Client: How can a binder grip a site where nonpolar helix and loop surfaces are interspersed with negatively charged glutamates? The target is a bacterial cupin type-2 domain-containing protein.

Target sequence: MRRIITGHNSEGKSVVKIDDGPSRSVGEEVGGLFEIWSTDDSSVDSTDSIDRADTDIVLSPSPGGSKFRYFRINPTPEGIPAEMLEELAAQAFQSIGAEHERVDTTRHPTMHKTKTIDYIILLEGDVTLLLDDDEVKLQPFDVVVQRGTNHAWINNGSEPALFIAVLIDANIKE

Starting binder, a 72-residue minibinder: SEERRRELLKDLRLLRRVIEFLLEMIEEAERMVERGEEGTEEFISLVRSIRLAVGQIIFFAKQIVKKHFENQ

Backbone model:
């Protein structure tokens, strides 16, 4: 996973500022989040050279902000009891500051919703998007716009599925 | 702090339960090899599930260290 972050030099000319891997990653053992870029609010200053994705990973952006990341979803291991998968999922979401975003896990332990609009592309894998009342089988290069909706990603394959996503802080009404 | 101790024990006990299920999966894999079933779809699926369970254990163990023993 290579990220190229552009900016301006002291003469105001366009240059590459970062050409490297993700700024941070977490949970590679269970799939993972791989952080590309982050903004703190809607007033983005293009002269700001700070890599704001280089911090402890949390799922959701700050108010007015955004997060750009790859994420991977592993297959569900067979044989592990559903109660144990629920406890492991709760721990995993807590580890990325998302314990309160698990609102209704009735349909799956990883059901969650964020106060964001998300632009999501499936890059690789055989995935079902699980909603409260719907299911959608995805193919690579299918696009999803999450509008603060409760969901889970179900990997139907035997290998990790790979996504790219932008999460944009939003006013989601209940 | 008694609350921190209780949370650490809760986490260690969950880790233990996941490891116990991993051992059960390995024992079944051993029995399948003894029966000559190592080429079956069922065996391949079991070995993949063992690998995924190991990943869960490693990640959770890392989170126990971070949560209970690292300053925030």

Consultant: It has to cover nonpolar surface while leaving those charges water or a partner. The binder's first helix lies against the target's M84, E87 and L88, while its second runs from the P77 loop to V30 and A92. All structures and binding effects here, however plausible, are computed rather than measured.

Client: Each trial mutates the incumbent, the best binder so far. What about S45→K with S49→N, in the second helix?

Consultant: Predicted binding hardly changes. N49 keeps serine's hydrogen bond to the backbone of target E78, but K45 only grazes E78, losing the bond S45 made. The starting design stays.

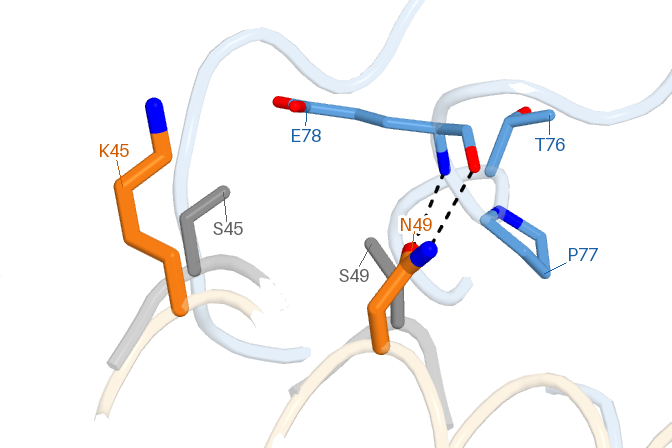
S45→K and S49→N beside target T76, P77 and E78, with old side chains gray, new ones orange and target residues blue. These views use one predicted model apiece and draw its polar contacts as dashes; the text counts only contacts that most of the models share.

Client: And R48→T with Q56→R?

Consultant: This pair is predicted to leave binding about level. T48 gives up arginine's contact with target S158, while R56 keeps target V30 and trades L88 for P77. Neither is kept.

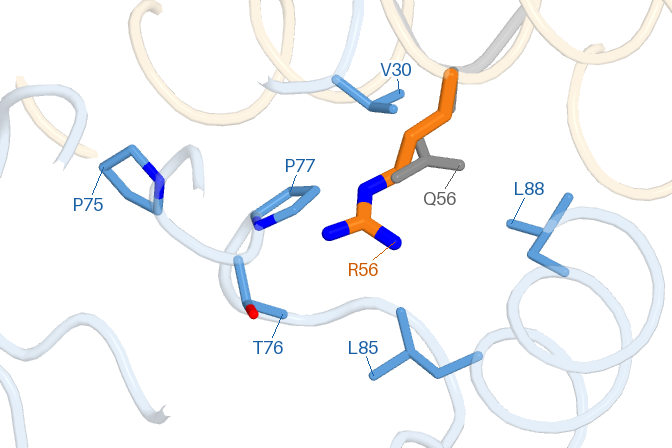
Q56→R near target V30, P77 and L88.

Client: What happens with S49→D and F60→L?

Consultant: Together they are predicted to boost binding, and both enter the incumbent. L60 reaches target L88 as well as Q91, so the smaller, flexible side chain may fit that helix better. D49 retains serine's contacts with target P77 and the E78 backbone, and binder R48 gains a salt bridge to target E159. The credit can't be divided between the mutations.

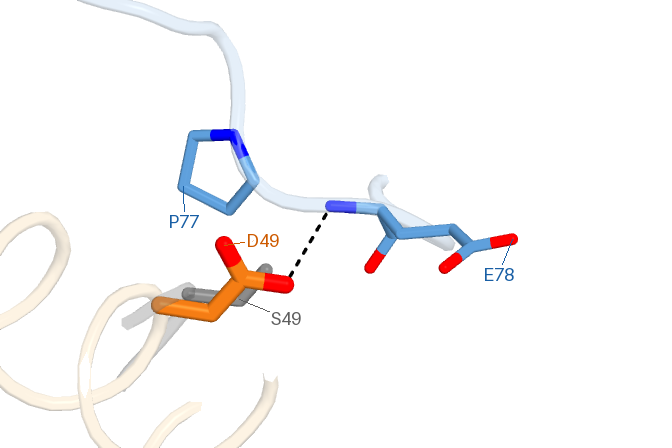
S49→D beside target P77 and E78.

Client: Suppose F21→Y in the first helix accompanies a reversal, L60→F?

Consultant: That is predicted to diminish binding, so the incumbent stands. Tyrosine adds a hydroxyl, and the ring moves from target G79 and I80 to P81 and M84. F60 touches the same residues as leucine did, but binder R48 loses its salt bridge. Either mutation could be responsible.

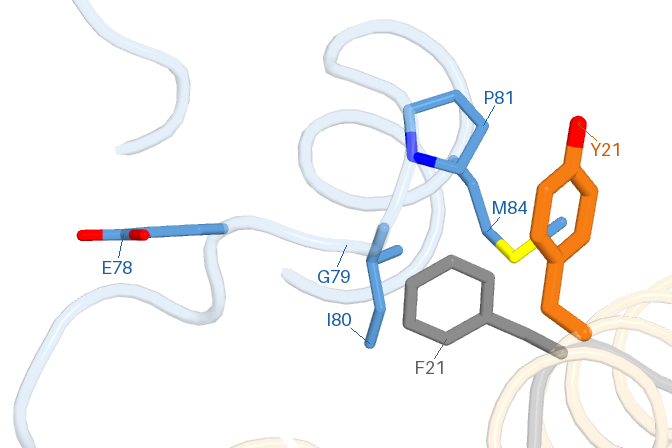
F21→Y near target G79, I80, P81 and M84.

Client: How do R17→F and F21→S fare?

Consultant: They are predicted to diminish binding sharply, and are dropped. F17 still meets target M84 but cannot replace arginine's salt bridges to E83 and E87. Small, polar S21 scarcely reaches the loop that phenylalanine covered. Losing charge pairing and nonpolar cover together probably explains the size of the fall.

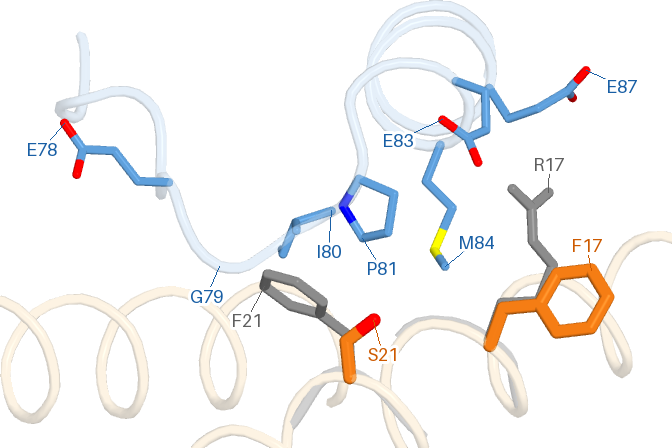
R17→F and F21→S facing target G79, I80, M84, E83 and E87.

Client: What about the nonpolar exchanges L14→M and L52→F?

Consultant: Little difference in binding is predicted, and the incumbent holds. M14 rests against target E87 and L88, as leucine does. F52 keeps target P77 and exchanges N74 and P75 for I80, L85 and L88, but binder R48 loses its salt bridge. Gains and losses may cancel.

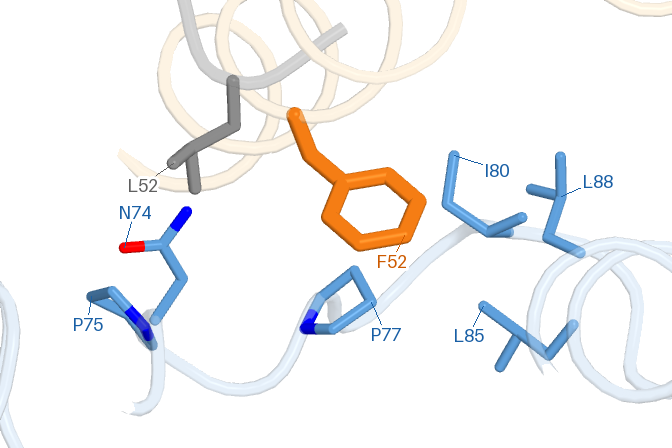
L52→F among target N74, P75, P77, I80, L85 and L88.

Client: And L14→I with F21→L?

Consultant: These mutations are predicted to diminish binding and are left behind. I14, branched nearer its backbone, leaves target E87 and L88 for Q91. L21 touches target I80 and P81 but loses G79. Both remain nonpolar, which suggests that shape matters at one or both positions.

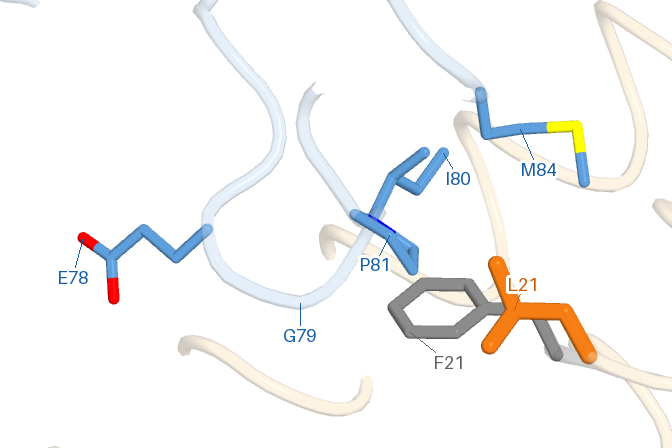
F21→L beside target G79, I80 and P81.

Client: Toward the binder's C-terminus, what do Q63→R and F69→Y do?

Consultant: Binding is predicted to stay much the same, so neither carries forward. R63 keeps the contact with target S95 and adds a hydrogen bond to Q94, perhaps worth little where water competes. Neither ring at binder position 69 engages the target consistently.

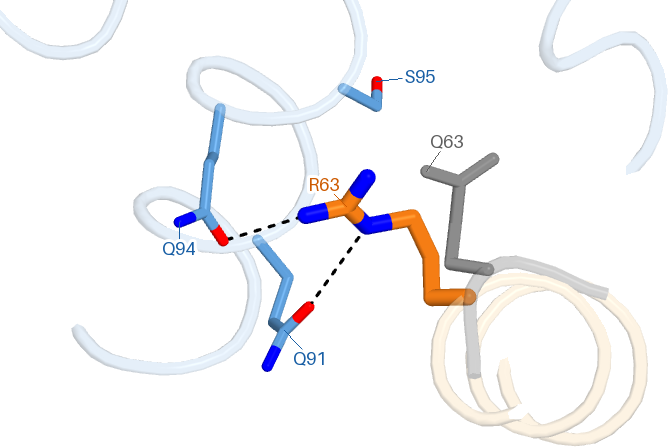
Q63→R near target Q94 and S95.

Client: How about F59→H with K62→R?

Consultant: The combination is predicted to diminish binding, leaving the incumbent in place. R62 preserves lysine's salt bridge to target E29. H59 hydrogen-bonds to E29 and keeps V30, but loses phenylalanine's contacts with target G27, A92 and S95. The smaller, more polar ring is the likelier cause, though it isn't tested alone.

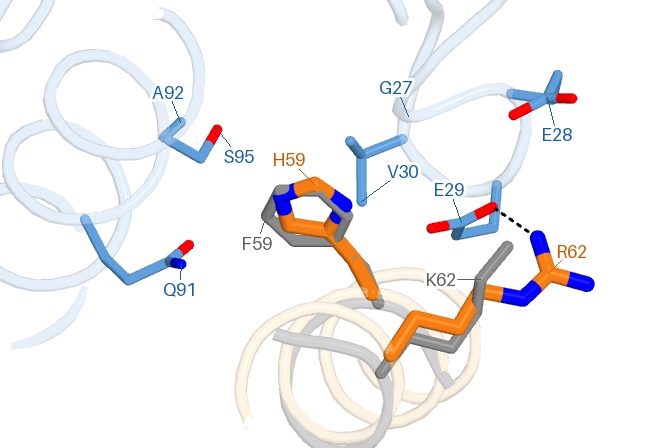
F59→H and K62→R near target G27, E29, V30, A92 and S95.

Client: What of Q56→I and F59→W?

Consultant: The pair is predicted to boost binding, giving a new incumbent. I56 meets target V30 and L88 as glutamine did, but offers them hydrocarbon in place of a polar amide. W59 keeps target V30 and A92 and exchanges G27 and S95 for Q91. Better nonpolar burial is a reasonable inference, with neither mutation singled out.

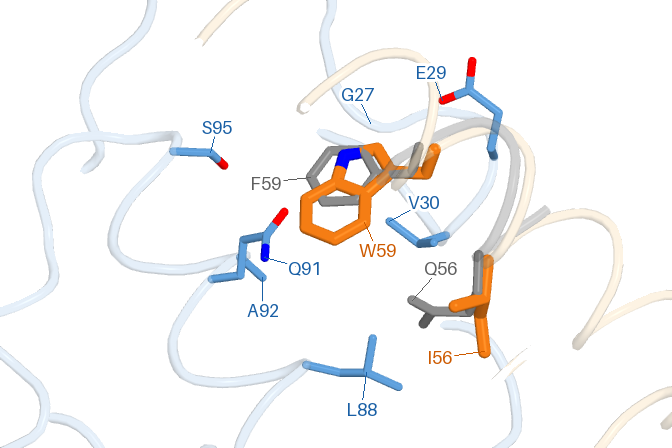
Q56→I and F59→W against target V30, L88, Q91 and A92.

Client: From there, R48→Y and W59→H?

Consultant: This trial is predicted to diminish binding, so tryptophan and arginine remain. Y48 touches target S158 as arginine does. H59 keeps target V30 and hydrogen-bonds to Q91, but loses A92. Both trials with H59 show that loss, suggesting that a hydrogen bond poorly replaces a broad ring here.

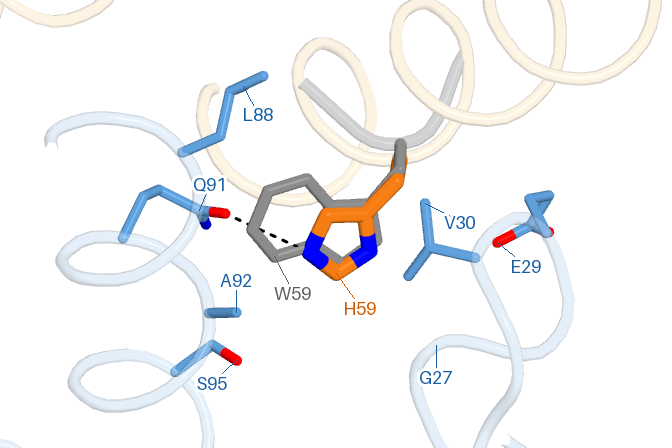
W59→H near target V30, Q91 and A92.

Client: What about T40→S, in the binder's loop, with Q63→V?

Consultant: No real shift in binding is predicted, and neither is adopted. Binder position 40 makes no lasting target contact either way, and V63, like glutamine, only brushes target Q91 and S95.

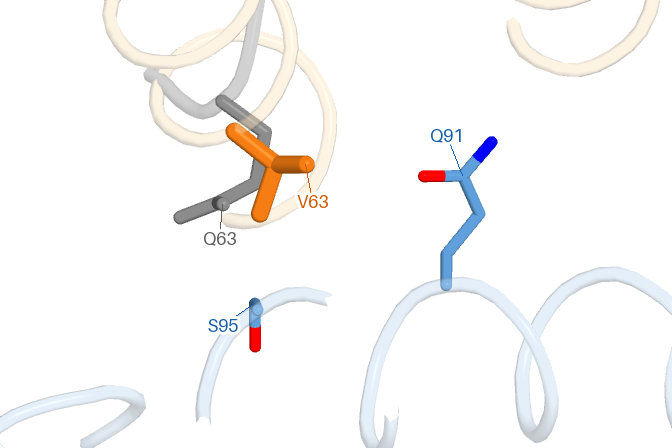
Q63→V beside target Q91 and S95.

Client: And E28→R with S45→A?

Consultant: Predicted binding is essentially unaltered, as is the incumbent. In this design neither binder position holds on to the target before or after, so the reversed charge and the deleted hydroxyl probably have little to act on.

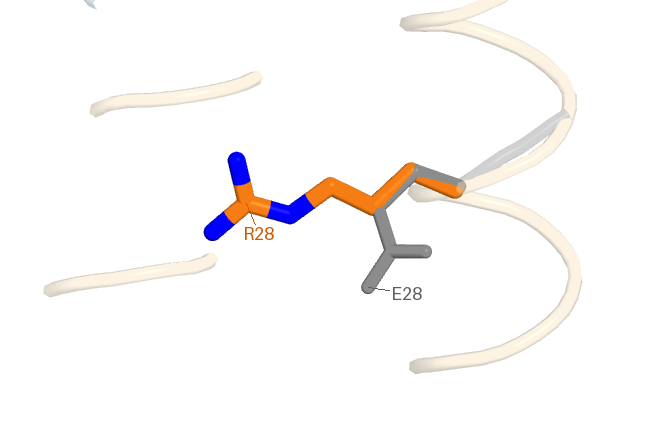
E28→R, with no target residue near enough to draw.

Client: What do V33→A and G39→Y bring?

Consultant: They are predicted to make little difference to binding and are set aside. One trims the binder's first helix and the other adds a ring to its loop, both away from the target.

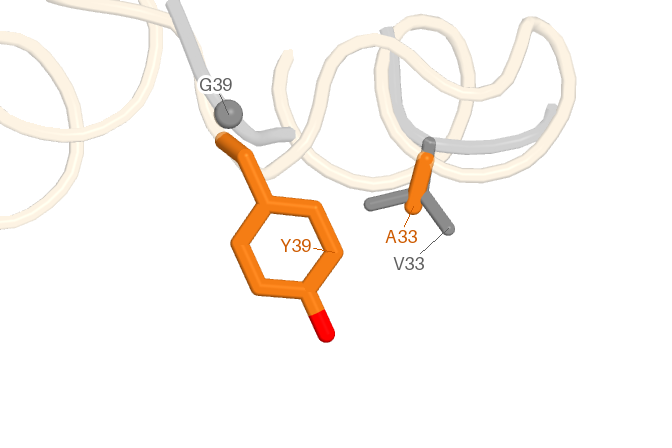
V33→A and G39→Y, with no target residue in drawing range.

Client: And E30→I combined with Q63→V?

Consultant: The prediction is for similar binding, so the incumbent stays. Binder position 30 lies off the interface with either side chain, and V63 again just skims target Q91 and S95.

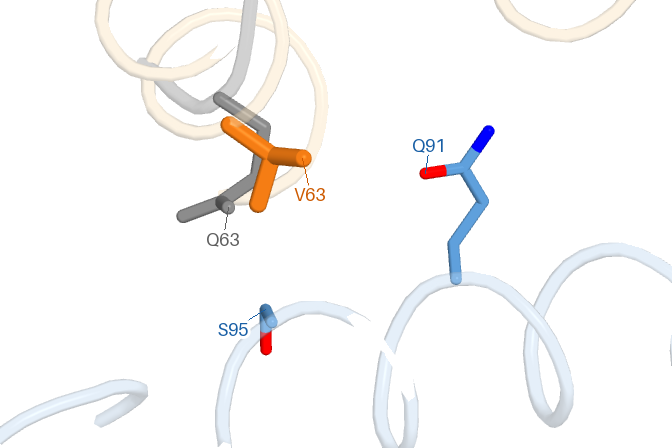
Q63→V next to target Q91 and S95.

Client: Which design comes out best overall?

Consultant: The one carrying S49→D, Q56→I, F59→W and F60→L. It has a confidently modelled interface and is predicted to bind far better than the start.

Final binder: SEERRRELLKDLRLLRRVIEFLLEMIEEAERMVERGEEGTEEFISLVRDIRLAVGIIIWLAKQIVKKHFENQ

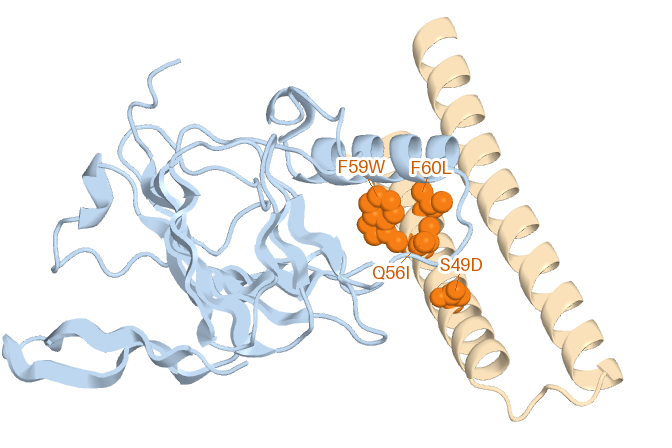
The whole final complex, with the target pale blue, the binder pale orange and side chains that differ from the start as orange spheres.

Client: So what does this target want from a binder?

Consultant: The predictions favor a nonpolar center flanked by positive charges, with the caveat that mutations come in pairs. On the binder, I56 and L60 supply aliphatic cover for target L88, and W59 lays a broad ring across V30, Q91 and A92. Binder F21 covers target G79 to P81, L14 and V18 meet the neighboring helix, and position 52 accepts leucine or phenylalanine against P77. Binder R17 and K62 pair with target E87 and E29. Serine, asparagine or aspartate at binder position 49 can hydrogen-bond to the target's E78 backbone, though aspartate puts like charges close together.

The predictions argue against histidine at binder position 59, against replacing F21, and especially against losing F21 and R17 together. They show little to gain from the changes tried at position 63 or away from the interface.